# Designing a minibinder against a Campylobacter 3'-5' exonuclease

## The starting design

The target is a 3'-5' exonuclease from Campylobacter, possibly one domain of the full protein. The binder is a helical protein of 68 residues.

Target sequence: MIKIILDTETNGLFDCSVLSFSALILDDLNNVVDVIDRYYYRDENEEENEQALSINGLYDDVIKQKRINAKYPKHFKDDLEILELVKSADLIICHNVAFDVKHLEKAFNVDLSNIDKYCTMRKTQYLYNATIFKNGEPKFPKLSESLEYCGVNANDIKNKLGLDFHNSLFDVYCTLEIYKYLQK

Starting binder: MTIKEELESMSDEELAELMRYYAIDEELYELVEEFEEAIDNDDEDDEKYIEVFREYVIEYLVLLLERR

Structure prediction before any mutation:
């Protein structure tokens, strides 16, 4: 069974490029057996989405620095190794998996509906009881809120990796801790 | 302008289209269908109903980028 925890950062919500892709490949005991951390440029003639970039920090000069030793394509849509990896998964695990799946499908022009999905946001929504919508439904937890529910101190992960939220590599390690908690 | 402010400025129809684009499971599909039904209903009694769904949809969409 191949389980993949993945995260994308993008140049917006809709009709935009993936700017980073990170993944943790898990064995049956949920040990990380491979780590992927890749950065990509916007498609040619695509404008910067300042709203998204102010959140994820992935301006062209940052991407250039992260790609100094890159041996993979400049644009996510051309990185067919990632497509093959994702299609090999028995389970895709993300915090708000709808976001990442749709960006993967659009970038590669594929249908991933037949791959099983696990959304840590949705799985923790009814367990994390900090805020309530007016209709009585629990609000959707942020990654940081779900991590807090699991009793994991985000600073321990930040210090170990030297990274912070809205970095795709940091985010997949946070998602891993939530997933492992939920499997107990 | 924040993502939330941008989404709050969208019409109900625009929010429904964006939500439907991201709906990958039955729960989200059902929510979108309910929201679209409320939009199509000219009944004045549904103003509070649409407002609650609009808030829920906006919170979901905000987390697509700010989910961390």
């Amino acid at each position: 069974m191949i389980k993949i925890i993945l995260d994308t950062e993008t140049n917006g919500l809709f009709d935009c490029s993936v700017l980073s892709f990170s993944a943790l490949i898990l064995d049956d005991l949920n040990n990380v057996v491979d780590v992927i951390d890749r950065y990509y440029y916007r498609d040619e003639n695509e404008e910067e989405n300042e709203q998204a970039l102010s959140i994820n920090g992935l301006y062209d000069d940052v991407i250039k620095q992260k790609r100094i030793n890159a041996k993979y394509p400049k644009h996510f849509k051309d990185d067919l190794e990632i497509l093959e990896l994702v299609k090999s998964a028995d389970l895709i695990i993300c915090h708000n998996v709808a976001f990442d799946v749709k960006h993967l499908e659009k970038a590669f022009n594929v249908d991933l509906s037949n791959i099983d999905k696990y959304c840590t946001m949705r799985k923790t929504q009814y367990l994390y009881n900090a805020t309530i919508f007016k209709n009585g439904e629990p609000k959707f937890p942020k990654l940081s809120e779900s991590l807090e529910y699991c009793g994991v101190n985000a600073n321990d992960i930040k210090n170990k990796l030297g990274l912070d939220f809205h970095n795709s590599l940091f985010d997949v390690y946070c998602t891993l801790e939530i997933y492992k908690y939920l499997q107990k | 302008m924040t993502i939330k402010e941008e989404l709050e400025s969208m019409s109900d129809e625009e929010l429904a289209e964006l939500m439907r684009y991201y709906a990958i499971d039955e729960e989200l599909y059902e929510l979108v269908e309910e929201f679209e039904e409320a939009i199509d209903n000219d009944d004045e009694d549904d103003e509070k109903y649409i407002e609650v769904f609009r808030e829920y949809v906006i919170e979901y969409l905000v987390l697509l980028l700010e989910r961390r």

Binder helix 2 lies against target Phe14, Phe99 and Lys102, while binder Asp25 and Glu27 form salt bridges with target Arg122. Helix 4 runs past target Phe133 and Phe140 and ends in Arg67 and Arg68, which reach an acidic cluster of target Asp7, Glu9, Asp100 and Asp171.

The structures and effects on binding described here are computational judgments of a modelled interface, not measurements. Each trial mutates the best design so far, called the reference, and its mutations carry forward only if the variant becomes the new reference.

## Trial 1: Glu6Asp, Ile24Leu, Arg68Gln

Binder Glu6 hydrogen-bonds to target Gln51, Ile24 rests on target Val97, Ala98 and Lys102, and Arg68 pairs with the acidic cluster. The variant scores below the reference and cannot be placed reliably. Losing the arginine's charge may matter, but the mutations cannot be separated.

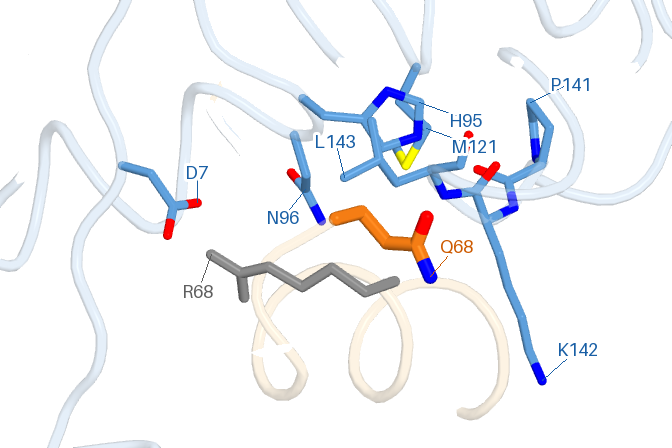
Arg68Gln near target Asp7, His95 and Lys142, with the variant laid onto the earlier pose; close-ups show old side chains gray, new ones orange and target residues blue. Only one of the repeated predictions is pictured each time, with dashes for its possible hydrogen bonds; only those that persist from model to model count as bonds in the text.

## Trial 2: Met1Gln, Ile3Tyr, Arg68Gln

Binder Met1 grazes target Gln51, Ile3 packs against it, and Arg68 holds its salt bridges. Predicted binding is weaker, again with an uncertain pose. Arg68Gln is common to both trials, which casts suspicion on it without isolating it.

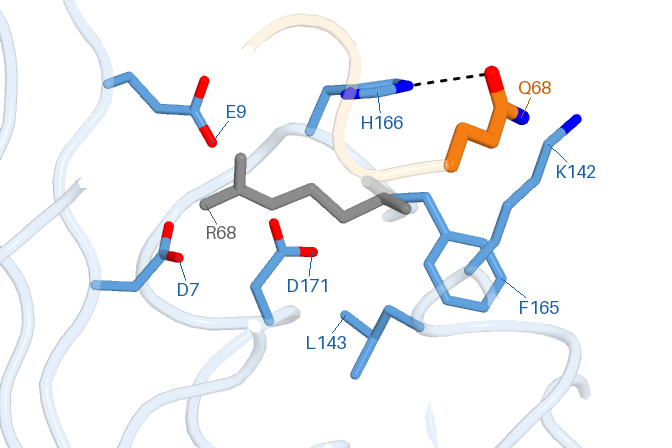
Arg68Gln beside target Asp7, Glu9 and Asp171.

## Trial 3: Ala38Leu, Arg67Ser, Arg68Ser

Binder Ala38, in helix 3, has no lasting target contact. Arg67 pairs with target Asp7 and Asp100, and Arg68 with target Asp7, Glu9 and Asp171. The combination is computed to be unfavorable, and no dependable pose emerges. Serine cannot form salt bridges, so the starting pose may rely on this charged tail.

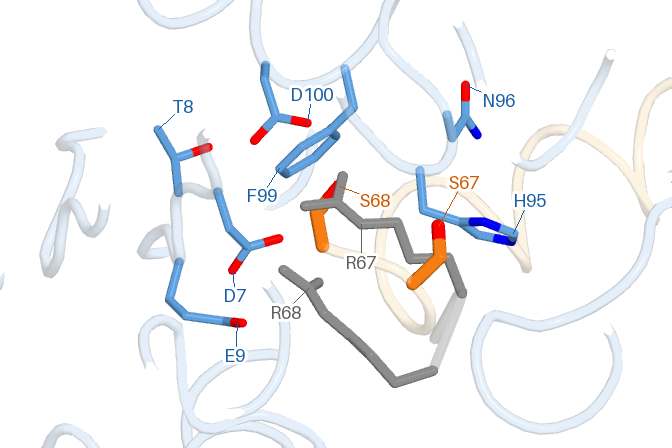
Arg67Ser and Arg68Ser near target Asp7, Glu9 and Asp100, with the variant laid onto the earlier pose.

## Trial 4: Leu28Val

Binder Leu28, in helix 3, leans on target Arg122. Valine is predicted to be harmful and leaves the binder's placement unresolved. Shorter and less suited to helices, it may support this edge of the interface poorly.

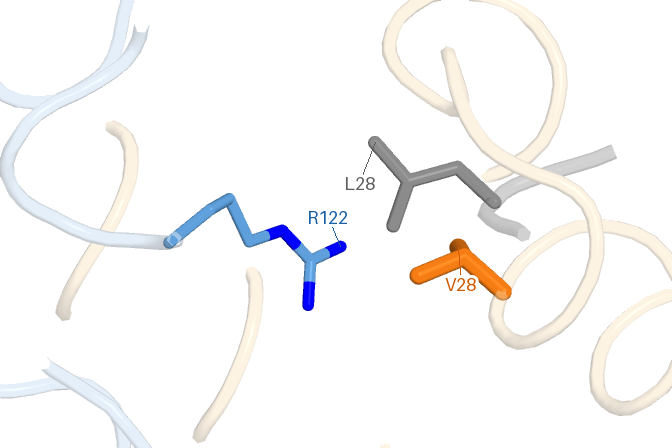
Leu28Val next to target Arg122.

## Trial 5: Leu63Ser

Binder Leu63, in helix 4, packs against target Phe140 and Lys142. With serine, predicted binding is much stronger, and this variant becomes the reference.

Ser63 touches target Phe133 and Lys139 and hydrogen-bonds to the backbone of target Phe140. The pose shifts: binder Glu55 gains a salt bridge with target Lys134, and Tyr56 a hydrogen bond to target Asn135, while Glu6 loses its bond to target Gln51. A small polar side chain probably lets the helix settle against this loop and engage its backbone, which leucine's side chain cannot do.

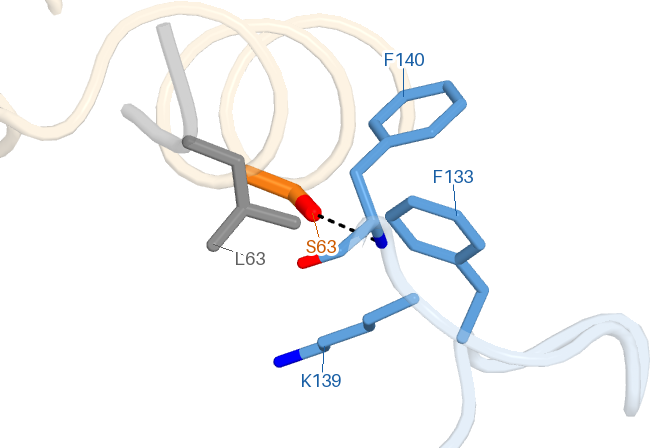
Leu63Ser among target Phe133, Lys139 and Phe140, with the old binder laid onto the new pose.

## Trial 6: Leu7Phe

Binder Leu7, in helix 1, only brushes target Leu13. The variant scores below the reference. Phe7 does pack on target Leu13, but the pose moves and binder Glu55 loses its salt bridge with target Lys134. The local gain seems to cost more elsewhere.

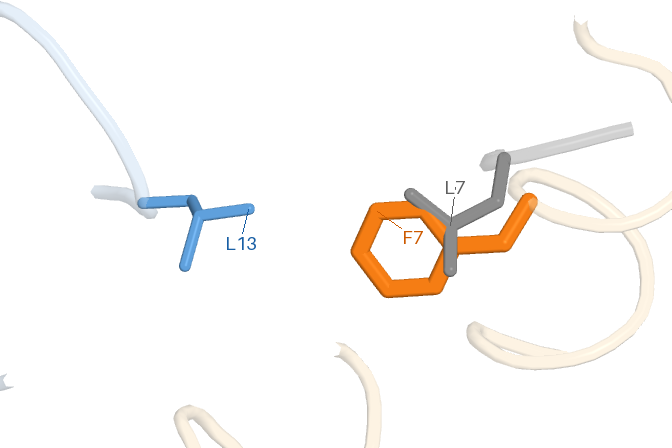
Leu7Phe beside target Leu13.

## Trial 7: Tyr22Phe

Binder Tyr22, in helix 2, packs on target Ala98, Phe99 and Lys102 and hydrogen-bonds to target His103 and the Leu13 backbone. Removing its hydroxyl is computed to be unfavorable. The ring stays against target Phe99 and Lys102, but the hydrogen bonds disappear, a plausible cost in this reference.

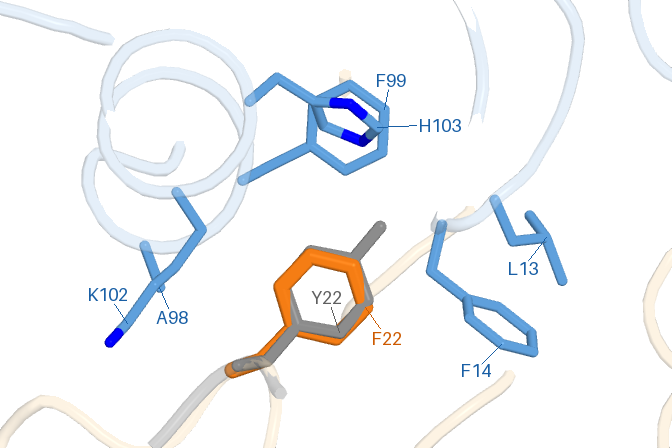
Tyr22Phe among target Leu13, Phe99, Lys102 and His103.

## Trial 8: Tyr60Val

Binder Tyr60, in helix 4, lies against target Phe133 and Phe140 and hydrogen-bonds to target Arg122. Predicted binding is weaker with valine. Val60 still touches both rings but loses the hydrogen bond, suggesting that tyrosine's reach and polar tip are useful.

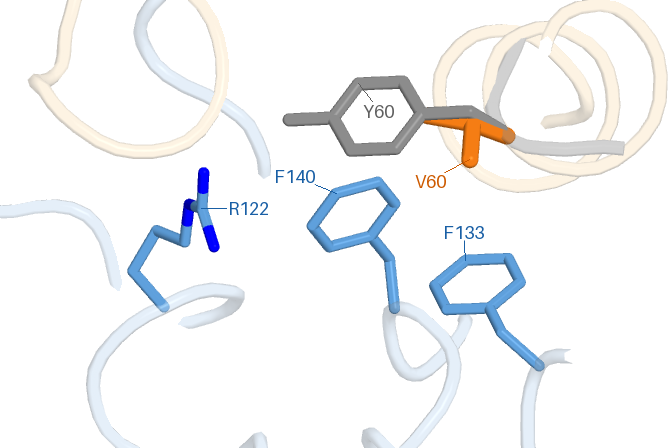
Tyr60Val with target Arg122, Phe133 and Phe140.

## Trial 9: Ala38Ser

Binder Ala38 sits away from the interface. Serine is predicted to be harmful, although it makes no lasting target contact either. Small rearrangements appear elsewhere, including a switch of binder Arg67 from target Glu9 to Asp7, but the contacts do not explain the result.

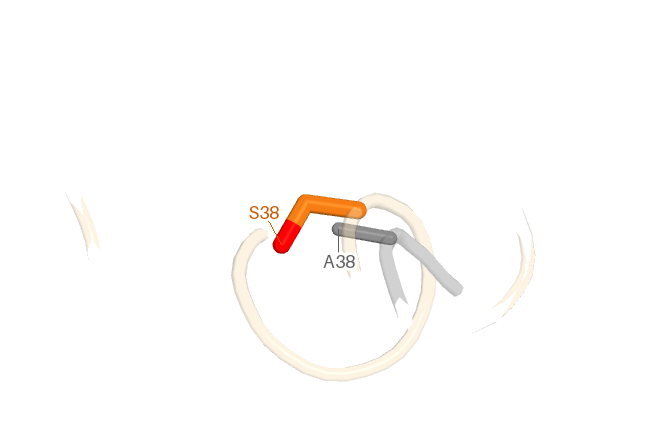
Ala38Ser, with no target residue close enough to be drawn.

## Trial 10: Arg68Leu

In the current reference, binder Arg68 lies against target Lys142 and His166, and its backbone hydrogen-bonds to the latter. The variant scores far below the reference and has no trustworthy pose. A bulky hydrophobic residue probably suits these charged surroundings badly.

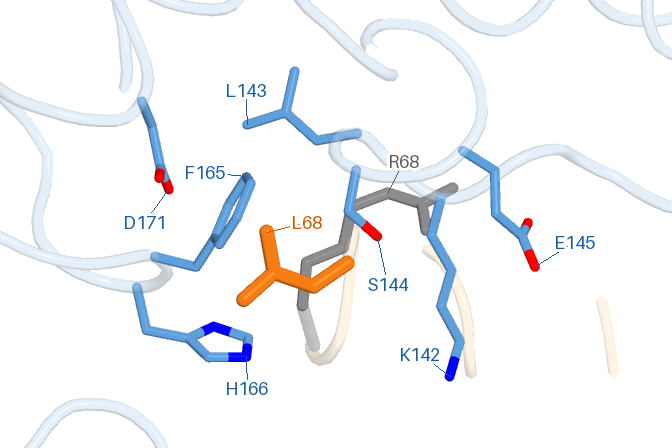
Arg68Leu near target Lys142, His166 and Asp171.

## Trial 11: Glu59Asp, Tyr60Val, Arg68Ser

Binder Glu59 packs on target Phe133, pairs with target Lys139 and hydrogen-bonds to the target Lys134 backbone. Tyr60 spans target Arg122, Phe133 and Phe140, and Arg68 meets target Lys142 and His166. Together the mutations are computed to be unfavorable.

Asp59 keeps the salt bridge but loses the backbone bond, and Val60 retains only target Phe133. Ser68 touches target Phe165 and His166, its backbone bonding to target Ser144. Tyr60Val is already unfavorable alone and could account for the decline.

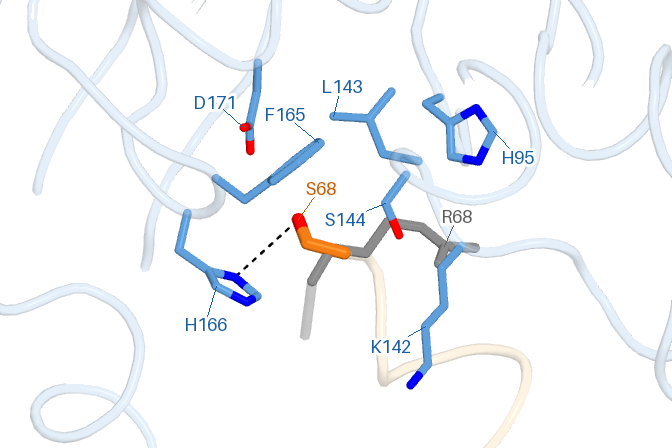
Arg68Ser near target Ser144, Phe165 and His166.

## Trial 12: Tyr22Phe, Tyr56His, Leu64Phe

Binder Tyr22 hydrogen-bonds to target His103 and the Leu13 backbone. In helix 4, Tyr56 contacts target Phe133 and Asn135, while Leu64 packs on target Phe140 and bonds through its backbone to target Asn96. The set is predicted to be helpful and becomes the reference.

Phe22 loses the hydrogen bonds, and His56 merely skims target Asn135. Phe64 keeps its contacts and adds packing on target Asn96 and Met121. Fuller packing there is a plausible source of the gain, especially since Tyr22Phe alone is unfavorable, but no variant isolates it.

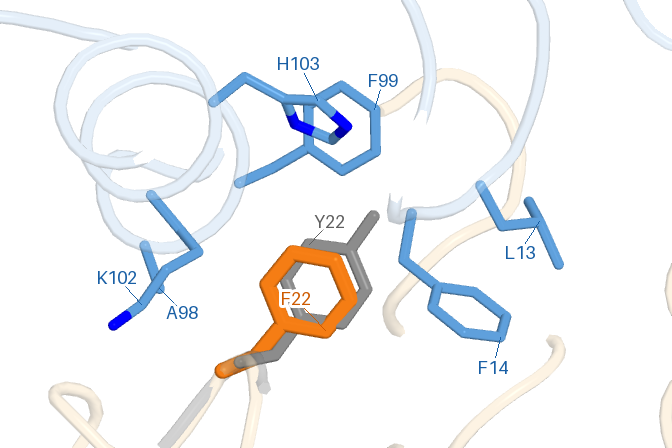
Tyr22Phe beside target Phe99, Lys102 and His103.

## Trial 13: Leu65Phe, Arg67Ala, Arg68Ser

Binder Leu65 rests on target Leu13 and Phe99, and Arg67 on target Lys142. In this reference, Arg68 pairs with target Asp7, Glu9 and Asp171. The variant scores above the reference and replaces it.

Phe65 keeps leucine's partners, Ala67 packs on target Met121 and Phe140, and Ser68 on target Asn96 and Phe99. Binder Phe64 also reaches target Ala98. The tail appears to trade salt bridges for close packing. Both arginines are also removed in trial 3, so their value may depend on the rest of helix 4.

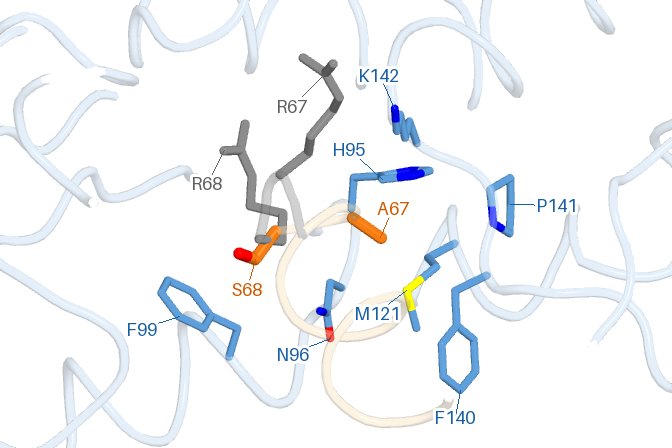
Arg67Ala and Arg68Ser among target Asn96, Phe99, Met121 and Phe140.

## Trial 14: Leu7Ile, Glu59Gln, Phe64Leu

Binder Leu7 grazes target Leu13, Glu59 pairs with target Lys139, and Phe64 packs against target Asn96, Ala98, Phe99 and Phe140. Predicted binding is much weaker.

Ile7 remains marginal. Gln59 keeps the bond to the target Lys134 backbone but loses the salt bridge, and Leu64 packs only on target Phe140. The lost charge, the thinner packing or both could be responsible.

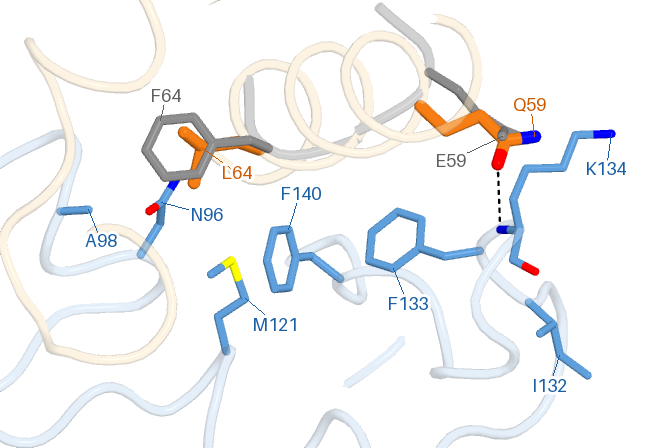
Phe64Leu and Glu59Gln with target Asn96, Phe133, Lys134 and Phe140.

## Trial 15: Tyr21Ser, Tyr60Val, Phe65Leu

Binder Tyr21 lies on target Lys102, Tyr60 hydrogen-bonds to target Arg122, and Phe65 covers target Leu13 and Phe99. This combination is predicted to be harmful. The smaller residues keep the same packing partners, but Val60 again lacks the hydrogen bond. That agrees with trial 8 and leaves the other mutations' effects unclear.

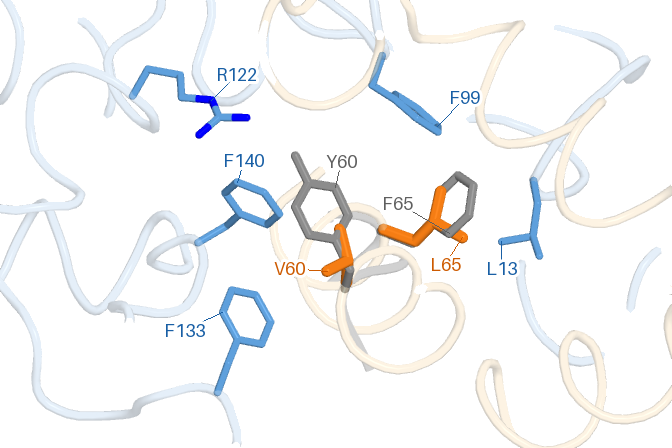
Tyr60Val and Phe65Leu with target Leu13, Phe99, Arg122, Phe133 and Phe140.

## Trial 16: Glu55Asp, Ser63Met, Ser68His

Binder Glu55 has only slight contact with target Lys134, Ser63 bonds to the target Phe140 backbone, and Ser68 sits against target Asn96 and Phe99. The result is computed to be strongly unfavorable.

Asp55 loses touch with the target, while His68 gains hydrogen bonds to target Asp7, Asp100 and the Thr8 backbone. Met63 packs on target Lys139 and Phe140 without serine's hydrogen bond, and binder Glu59 loses its salt bridge and backbone bond. Bulk at position 63 may push the helix off the loop, consistent with trial 5.

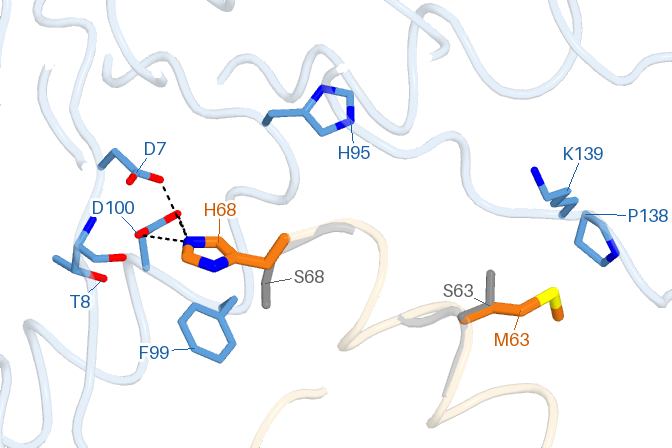
Ser68His and Ser63Met near target Asp7, Asp100 and Lys139.

## Trial 17: Ala23Arg

Binder Ala23, in the loop after helix 2, makes no sustained target contact. The arginine variant scores below the reference. Arg23 pairs with target Glu105 but also approaches the positive target Lys102, and binder Tyr60 loses its bond to target Arg122. Repulsion and disturbed contacts may outweigh the new salt bridge.

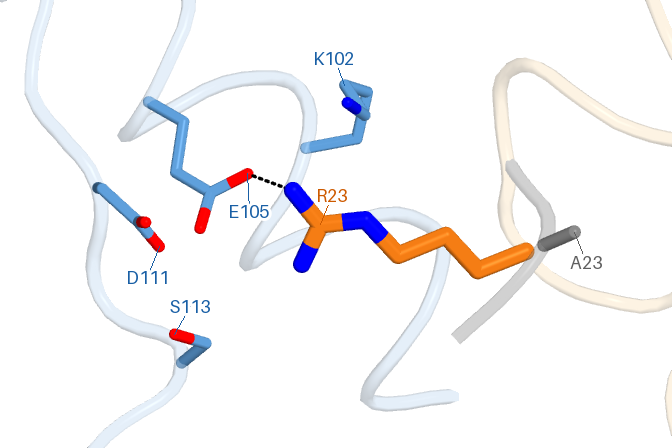
Ala23Arg near target Lys102 and Glu105.

## Trial 18: Glu6Asn, Glu59Val, Ser68Met

Binder Glu6 packs on target Leu13, Glu59 engages target Phe133, Lys134 and Lys139, and Ser68 touches target Asn96 and Phe99. Predicted binding is far weaker.

Asn6 hydrogen-bonds to target Gln51, but Val59 keeps only target Phe133 and Met68 only target Phe99. Binder Tyr60 also loses its bond to target Arg122. Losing the polar contacts at position 59 is a likely contributor, though it is not tested alone.

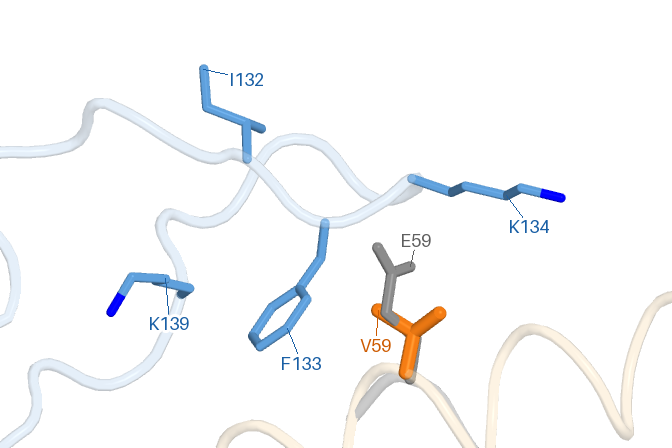
Glu59Val beside target Phe133, Lys134 and Lys139.

## The final design

The best design comes from trial 13 and carries Tyr22Phe, Tyr56His, Leu63Ser, Leu64Phe, Leu65Phe, Arg67Ala and Arg68Ser. It scores far above the start, and its interface is predicted with confidence.

Final binder: MTIKEELESMSDEELAELMRYFAIDEELYELVEEFEEAIDNDDEDDEKYIEVFREHVIEYLVSFFEAS

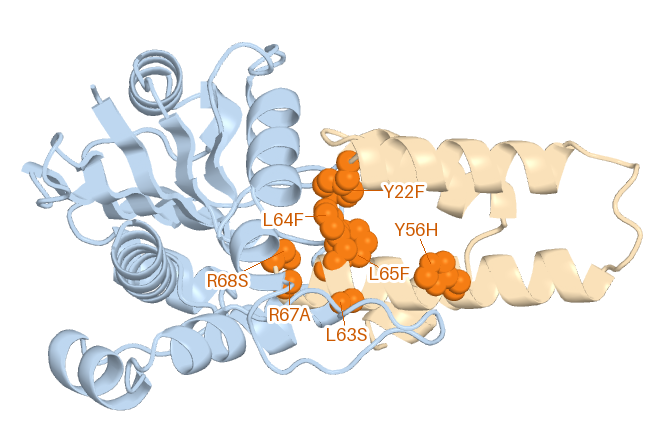
The final complex, with the target pale blue, the binder pale orange and side chains that differ from the start as orange spheres.

## What this target wants from a binder

The predictions favor an interface carried by helix 4. The clearest preference is for a small hydrogen-bonding residue at binder position 63, where serine engages the target Phe140 backbone. Tyrosine at 60 is favored for joining target Phe133 and Phe140 to Arg122. Glutamate at 59 reaches both target Lys139 and the Lys134 backbone, and every variant replacing it scores lower, though always alongside other mutations.

The best model also sets aromatic residues at binder positions 22, 64 and 65 around target Phe99, with acidic residues at 25 and 27 facing target Arg122. Small residues at 67 and 68 work in this setting, although variants lacking the arginines fare poorly on the starting design. These preferences rest on grouped mutations or modelled contacts and are less certain.

The predictions argue against bulk at binder position 63, valine at 60 or 28, phenylalanine at 7, leucine at 68 and a positive charge at 23, beside target Lys102. They favor an added contact only when the rest of the interface can accommodate it.